Biochemist: The nanobody covers a largely helical surface of the NifU-like protein from [Eubacterium] brachy, a hydrophobic patch edged with charged residues.

The target is: MGETINNIKAILDQIRPFLQRDGGDIEFVEYIEDKKTVVVKLQGACSGCPGAQMTLKGVVENVMKEALPEDVQYVEAVAF

The starting binder is: QVQLVESGGGVVQPGRSLRLSCAASGSFNVGLSSGWYRQAPGKQRELVASIRAFSGKINYADSVKGRFTISRDNSKNTMYLQMNSLKPEDTAVYYCYAKDFIIEGGFGFYFYDYWGQGTQVTVSS

A model of the two together, with the target as the first chain:
Amino acid sequence: MGETINNIKAILDQIRPFLQRDGGDIEFVEYIEDKKTVVVKLQGACSGCPGAQMTLKGVVENVMKEALPEDVQYVEAVAF
Amino acid sequence: QVQLVESGGGVVQPGRSLRLSCAASGSFNVGLSSGWYRQAPGKQRELVASIRAFSGKINYADSVKGRFTISRDNSKNTMYLQMNSLKPEDTAVYYCYAKDFIIEGGFGFYFYDYWGQGTQVTVSS
Repeated sequence: MGETINNIKAILDQIRPFLQRDGGDIEFVEYIEDKKTVVVKLQGACSGCPGAQMTLKGVVENVMKEALPEDVQYVEAVAF
Repeated sequence: QVQLVESGGGVVQPGRSLRLSCAASGSFNVGLSSGWYRQAPGKQRELVASIRAFSGKINYADSVKGRFTISRDNSKNTMYLQMNSLKPEDTAVYYCYAKDFIIEGGFGFYFYDYWGQGTQVTVSS
């Protein structure tokens, strides 16, 4: 459990530079183990753009599923 | 851009050992997964061993379990394949492989597969 959360955070750290290049960022909120869901908060220039938020949520989800296929199936973004 | 360079191949007698190295160059982060494939003459390329970058989960082909060990030294950006108890049927070109991702401006997204050039391993008396 704690190891999985550390892996999730490390994956987000690999994604963050790409987002920061465009003035955005991403923050870990929680991991819901029984739903295999990672909850994140998208921040910065892209936080107010719903189309970009949906695209980024999908991108983060694809990366997580590839990196941790036994532990993560979904990524959800929280509102402000 | 990432380049993978294998080394450590050669000709050895059955029962001996070899250690292959795969050095990554360029702006390579930890990646998503990496591993070793091999291709014998007249056969399709097959997975030998893989390791997931974040979880560390390792998979081996049944034909090499107990004899081969994959490992990684992140400080040197290098992956290794220790091959013990080599058999003639291990003769092949060995390729290192890595999978990563890229997020472009405008949030374009794709996975990238990287292959080395291959190193020959020949096991014969």

Structural biologist: All structures and binding effects here are computed, not measured. Numbering runs sequentially along each chain, without an antibody scheme. Swapped residues are always the binder's, and the partners they touch are the target's.

Biochemist: Take Val30 to Ser, Arg52 to Asn, Ile103 to Val and Phe107 to Val. Val30 grazes Gln14, Arg52 pairs with Glu70, Ile103 meets Phe18 and Val59, and Phe107 covers Leu19 and Leu56. Would this variant lose grip?

Structural biologist: Yes, its predicted grip loosens greatly. No reliable pose emerges, so I can only suspect lost hydrophobic bulk and charge pairing.

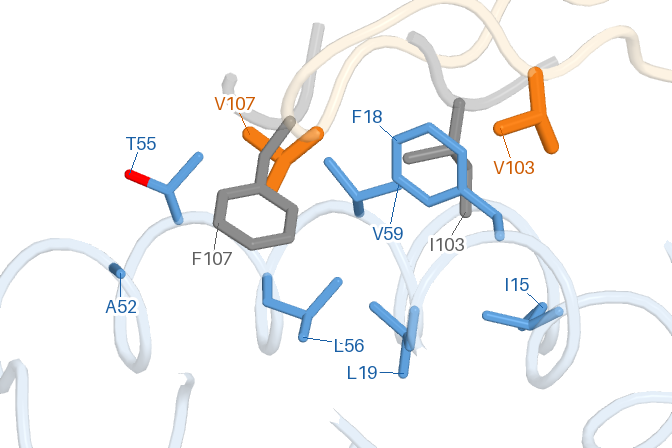
Phe107 to Val and Ile103 to Val near target Phe18 and Leu56, with old side chains gray, new ones orange and target residues blue. Only one of the repeated predictions is pictured each time, with dashes for its possible hydrogen bonds; the text goes by what most predictions agree on, which may be fewer bonds.

Biochemist: Evaluate Leu32 to Met, Ile103 to Met and Phe109 to Ile. Leu32 touches Glu66, and Phe109 lies against Val59, Asn62 and Val63.

Structural biologist: It probably falls far short of the starting design. Its placement is uncertain, though all three stay hydrophobic, suggesting that shape matters too.

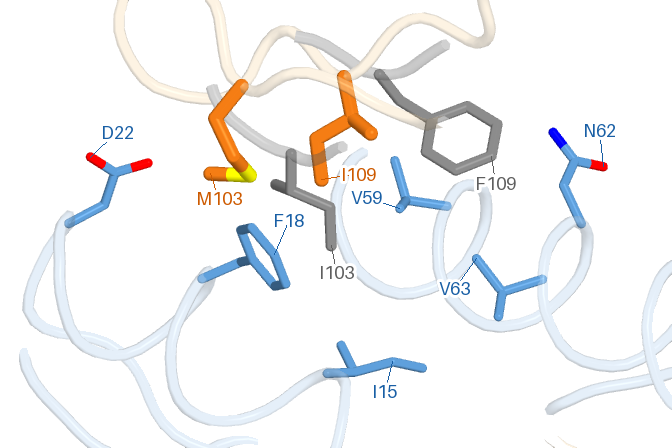
Ile103 to Met and Phe109 to Ile near target Phe18 and Val59.

Biochemist: Phe101 in CDR3 contacts Gln14, Ile15, Phe18 and Val63. Briefly, what do Val30 to Asn, Phe101 to Leu and Phe109 to Tyr do to binding?

Structural biologist: They are predicted to impair it. Tyr109 hydrogen-bonds to Asn62, but Leu101 keeps only Val63, and binder Ile103 loses its backbone hydrogen bond to Arg21. Those losses may outweigh the gain.

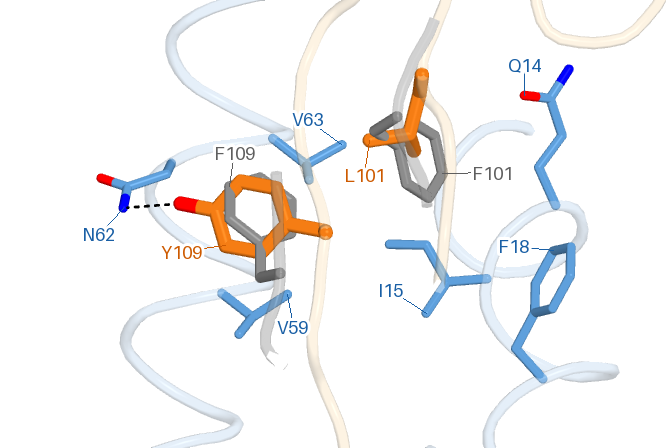
Phe109 to Tyr and Phe101 to Leu near target Asn62 and Val63.

Biochemist: Consider Arg52 to Lys, Ile102 to Val and Gly105 to Pro. Arg52 meets Pro69 and Glu70, Ile102 touches Phe18, and Gly105 skims Arg21 and Asp22. Tighter or looser?

Structural biologist: Tighter in the model, making this the current lead. Lys52 forms a salt bridge with Glu66 and hydrogen-bonds to its backbone. Val102 eases off Phe18, while Pro105 rests on Arg21 and may stiffen CDR3.

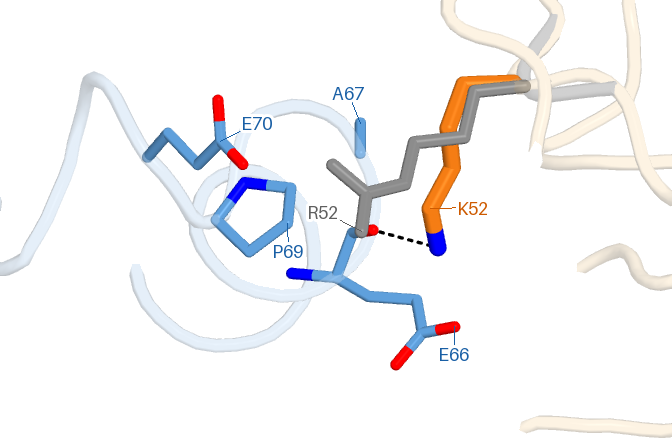
Arg52 to Lys near target Glu66, Pro69 and Glu70.

Biochemist: Would Val30 to Thr, Ile103 to Ser and Phe109 to Leu bind less well than that lead? The latter two positions share target Val59.

Structural biologist: Yes, less well by prediction. Ser103 retains only Phe18, Leu109 meets Phe18 and Val59, and binder Lys99 loses its salt bridge to Glu66. Small, polar serine probably suits this greasy patch poorly.

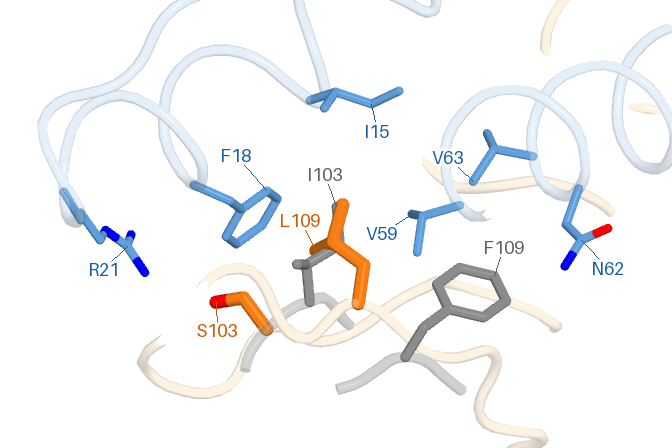
Phe109 to Leu and Ile103 to Ser near target Phe18 and Val59.

Biochemist: Are Leu32 to Val, Phe54 to Val and Gly106 to Arg an upgrade or a downgrade? Phe54 spans Asn7, Ala10, Ile11 and Gln14, and Gly106 brushes Asp22.

Structural biologist: A sideways move in predicted binding, so the lead stands. Val54 keeps Asn7 and Ile11, and Val32 keeps Glu66. A new backbone hydrogen bond from binder Gly31 to Gln14 may offset lost packing.

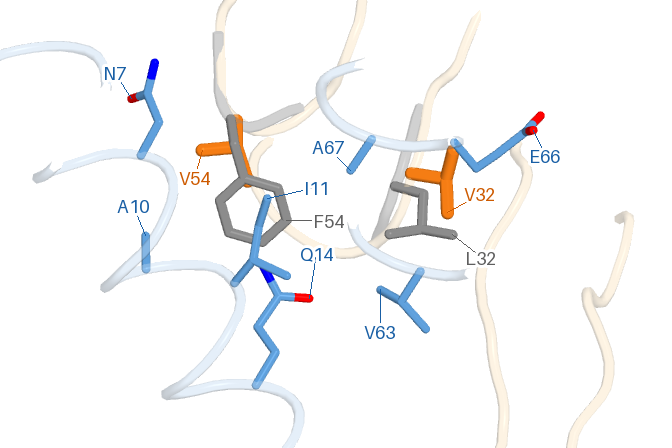
Phe54 to Val and Leu32 to Val near target Ile11 and Glu66.

Biochemist: Lys52 holds Glu66, while Phe101 and Phe109 share Val63. Would Lys52 to Gly, Phe101 to Tyr and Phe109 to Ala cost grip?

Structural biologist: Yes, the computed grip is far looser, with no dependable pose. Stripping away a charge and an aromatic ring is a plausible cause.

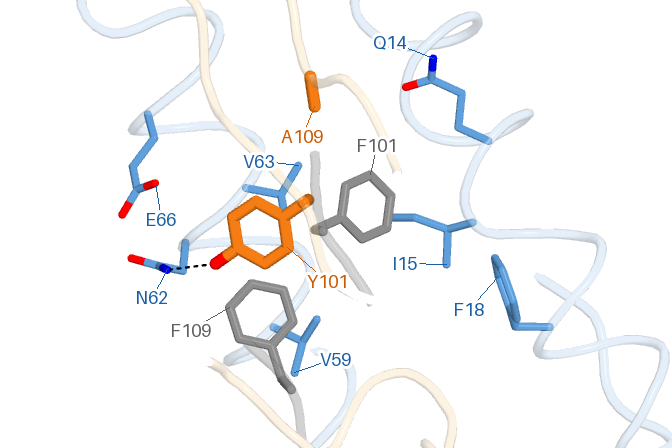
Phe101 to Tyr and Phe109 to Ala near target Phe18 and Val63.

Biochemist: Assess Val30 to Phe, Phe54 to Gly and Ile103 to Val, at positions facing Gln14, Ile11 and Phe18 respectively.

Structural biologist: It probably underperforms the lead badly. The model cannot place it securely; perhaps the added ring cannot replace packing removed elsewhere.

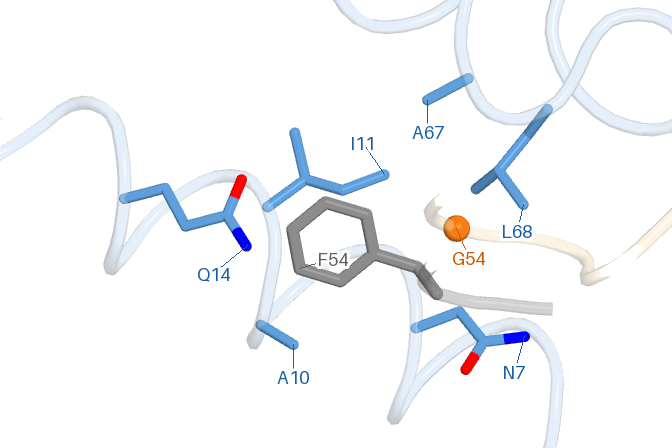
Phe54 to Gly near target Ala10 and Ile11.

Biochemist: In brief, Val30 to Ala, Phe101 to Leu and Phe107 to Val? Those rings cover target Phe18 and Leu19 respectively.

Structural biologist: They sharply impair predicted binding. There is no trustworthy pose, but three smaller side chains may leave the hydrophobic surface poorly covered.

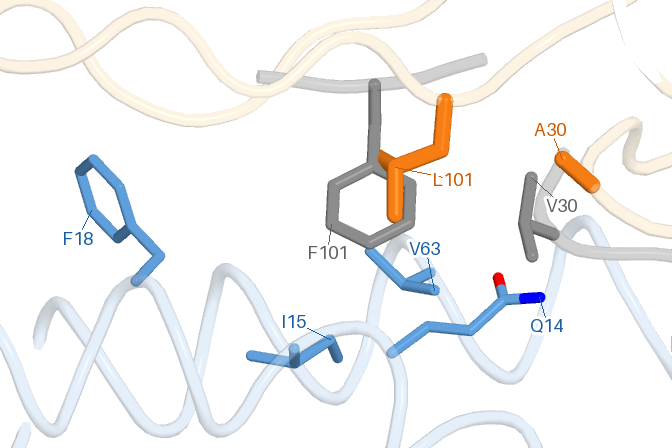
Phe101 to Leu and Val30 to Ala near target Gln14 and Phe18.

Biochemist: Is binding tighter or looser with Lys52 to Tyr, Phe107 to Tyr and Phe111 to Thr? Phe111 touches Asn62 and, like Lys52, Glu66.

Structural biologist: Looser, as modelled. Tyr107 adds Thr55 and Thr111 keeps Glu66, but Tyr52 touches only Pro69. Binder positions 52 and 99 both lose salt bridges to Glu66, perhaps without enough compensation.

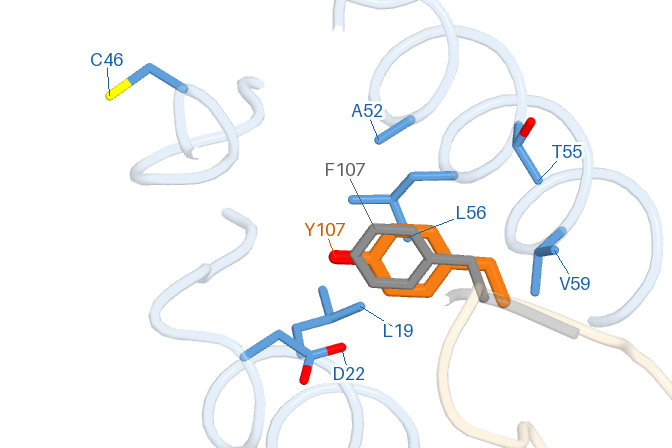
Phe107 to Tyr near target Leu19, Thr55 and Leu56.

Biochemist: Would Ser55 to Glu, Pro105 to Leu and Phe107 to His bind less well? Ser55 grazes Asn7 and Leu68, Pro105 meets Arg21, and Phe107 covers Leu19, Ala52 and Leu56.

Structural biologist: Yes, far less well in the prediction. Glu55 reaches Leu68 and Leu105 shifts to Asp22 and Leu56, but His107 finds no lasting partner. Histidine may be too polar there.

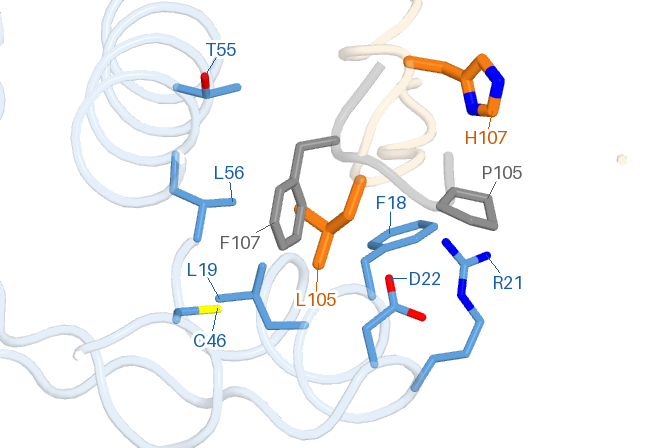
Pro105 to Leu and Phe107 to His near target Arg21 and Leu56.

Biochemist: Upgrade or downgrade for Val30 to Ile, Gly31 to Pro, Lys57 to Arg and Phe107 to Leu? Val30 hardly reaches Gln14, Gly31 has no regular partner, and Lys57 pairs with Glu70.

Structural biologist: A predicted upgrade, and all four carry forward. Ile30 reaches Gln14, Ile15 and Phe18, Arg57 keeps the salt bridge, and Leu107 fits against Leu19, Thr55 and Leu56. Binder Gly106 gains a backbone hydrogen bond to Asp22. Broader CDR1 packing may help, though no swap is isolated.

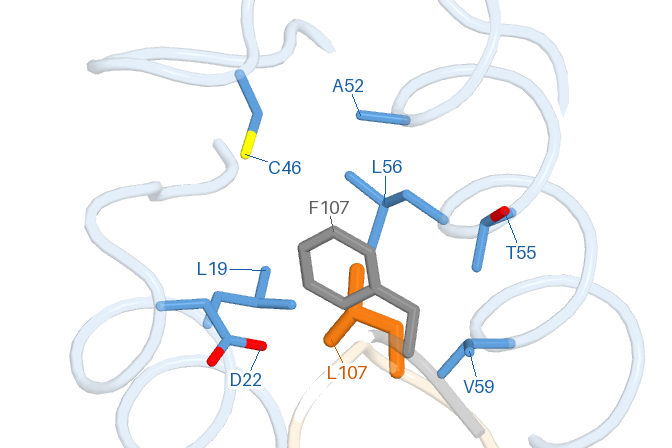
Phe107 to Leu near target Leu19, Thr55 and Leu56.

Biochemist: Would grip slip with Lys52 to Gln, Phe109 to Trp and Phe111 to Val? Phe109 now contacts Gly58, Val59 and Asn62, and the other two touch Glu66.

Structural biologist: No, it is expected to tighten, and this becomes the current lead. Gln52 keeps only Pro69, Trp109 covers Val59 and Asn62, and Val111 keeps Glu66. The loops may settle better, since binder Leu32 gains Ala67 and binder Glu104 gains a backbone hydrogen bond to Arg21.

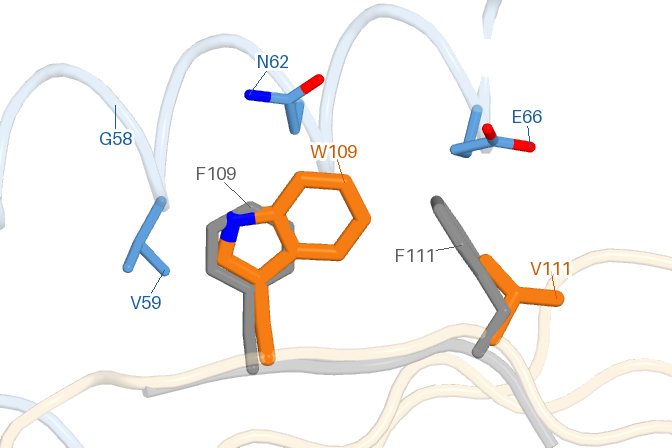
Phe109 to Trp and Phe111 to Val near target Val59, Asn62 and Glu66.

Biochemist: Evaluate Leu32 to Val, Phe54 to Val, Ser55 to Glu and Pro105 to Arg. Leu32 contacts Glu66 and Ala67, Phe54 meets Ala10 and Ile11, and Pro105 rests on Arg21.

Structural biologist: It probably underperforms the lead. Arg105 pairs with Asp22 but sits near Arg21, while Glu55 approaches Asp71. Repulsion between like charges may contribute, and Val32 also loses Ala67.

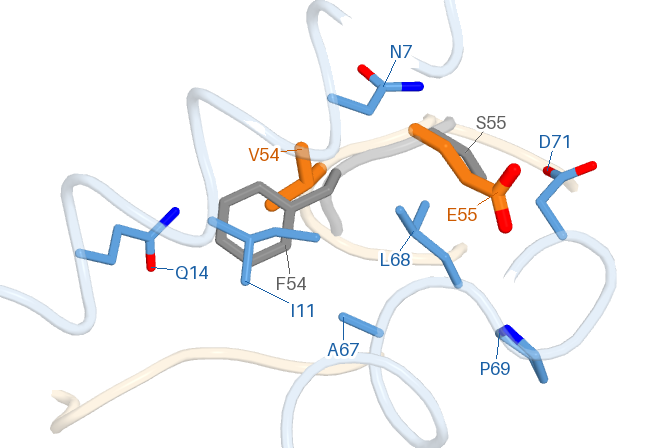
Phe54 to Val and Ser55 to Glu near target Ile11 and Asp71.

Biochemist: Briefly, Asn29 to Arg, Glu104 to Gln, Gly106 to Thr and Leu107 to Ile? The first three positions make backbone hydrogen bonds to Gln14, Arg21 and Asp22 respectively, and Leu107 covers Leu19 and Leu56.

Structural biologist: They severely impair computed binding. All three bonds vanish, and Thr106 and Ile107 lose stable contact. Side chains that branch near the backbone may distort this turn.

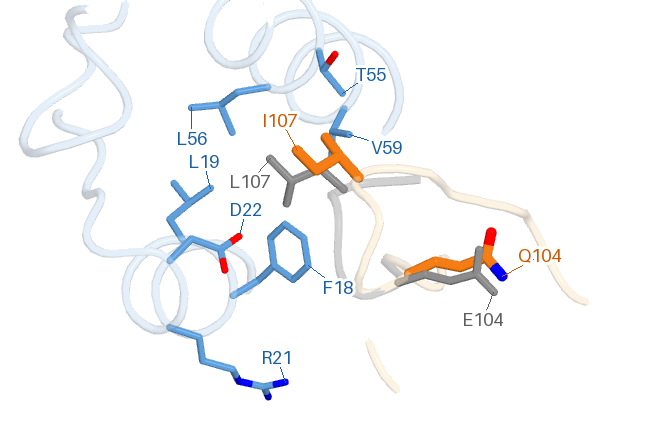
Leu107 to Ile and Glu104 to Gln near target Leu19 and Arg21.

Biochemist: Tighter or looser with Asn29 to Lys, Leu32 to Pro and Leu107 to Asn? Their present partners include Phe18, Ala67 and Leu56 respectively.

Structural biologist: Much looser by prediction, with no convincing pose. Proline might bend CDR1, and polar asparagine probably mismatches the target's leucines.

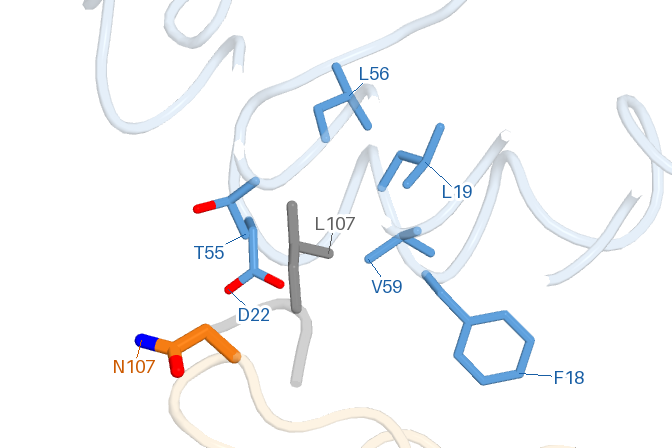
Leu107 to Asn, overlaid on the lead's pose, near target Leu19 and Leu56.

Biochemist: Would Asn29 to Asp, Lys99 to Arg and Glu104 to Asp bind less well? Asn29 bonds to Gln14 and Glu104 to Arg21, while Lys99 now lacks a steady partner.

Structural biologist: No, about as well in the model, so the lead stays. Asp29 loses its bond but keeps Phe18, and Arg99 stays unengaged. Asp104 preserves the backbone bond, which may explain the tolerance.

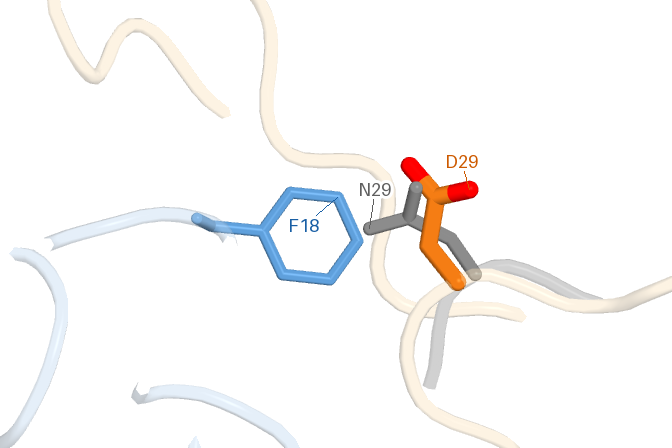
Asn29 to Asp near target Phe18.

Biochemist: Are Phe54 to Leu, Ile103 to Val and Val111 to Thr an upgrade or a downgrade? Phe54 covers Ala10 and Ile11, Ile103 spans Ile15, Phe18 and Val59, and Val111 touches Glu66.

Structural biologist: A predicted downgrade. Thr111 keeps Glu66, but Leu54 loses Ala10 and Val103 loses Ile15, suggesting insufficient reach.

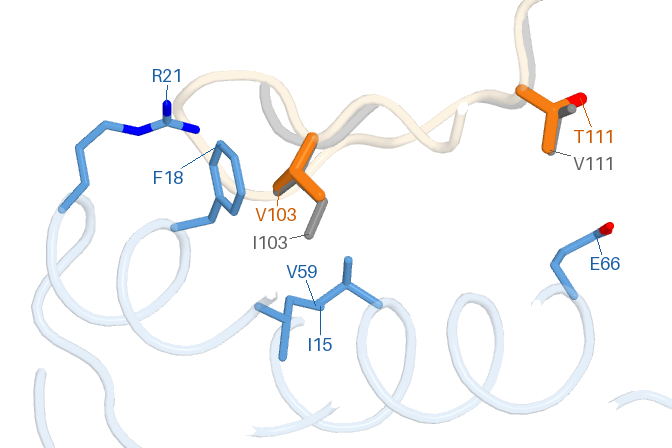
Ile103 to Val and Val111 to Thr near target Ile15, Phe18 and Glu66.

Biochemist: Which design comes out best?

Structural biologist: The current lead, predicted to bind far better than the start. It carries Ile30, Pro31, Gln52, Arg57, Val102, Pro105, Leu107, Trp109 and Val111.

Its sequence is: QVQLVESGGGVVQPGRSLRLSCAASGSFNIPLSSGWYRQAPGKQRELVASIQAFSGRINYADSVKGRFTISRDNSKNTMYLQMNSLKPEDTAVYYCYAKDFVIEPGLGWYVYDYWGQGTQVTVSS

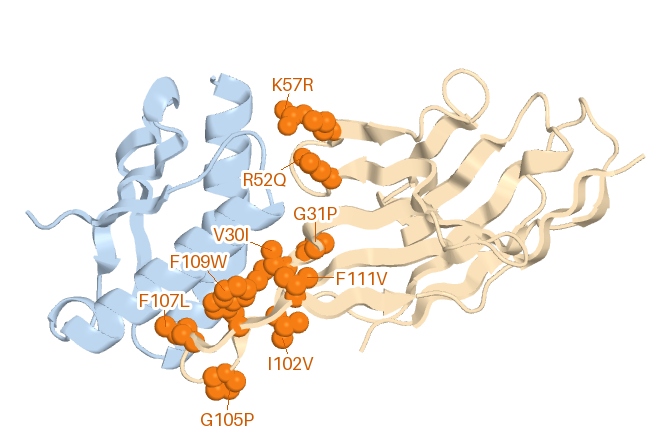
The final complex, target pale blue and binder pale orange, with side chains that differ from the start as orange spheres.

Biochemist: What does this target want from a binder?

Structural biologist: The swaps come in groups, so individual preferences are inferred. The predictions favor a hydrophobic center: isoleucines at binder positions 30 and 103 against target Ile15 and Phe18, Phe101 on Val63, Leu107 on Leu19 and Leu56, and a large aromatic at 109 over Val59. At the edges, they favor Leu32 on Ala67, Phe54 on Ile11, and a positive residue at 57 beside target Glu70 and Asp71. They also favor a CDR3 turn containing Pro105 and Gly106, with backbone hydrogen bonds to target Arg21 and Asp22. They disfavor shrinking binder positions 101, 103 or 109, putting polar or beta-branched residues at 107, and placing like charges near target Arg21 or Asp71.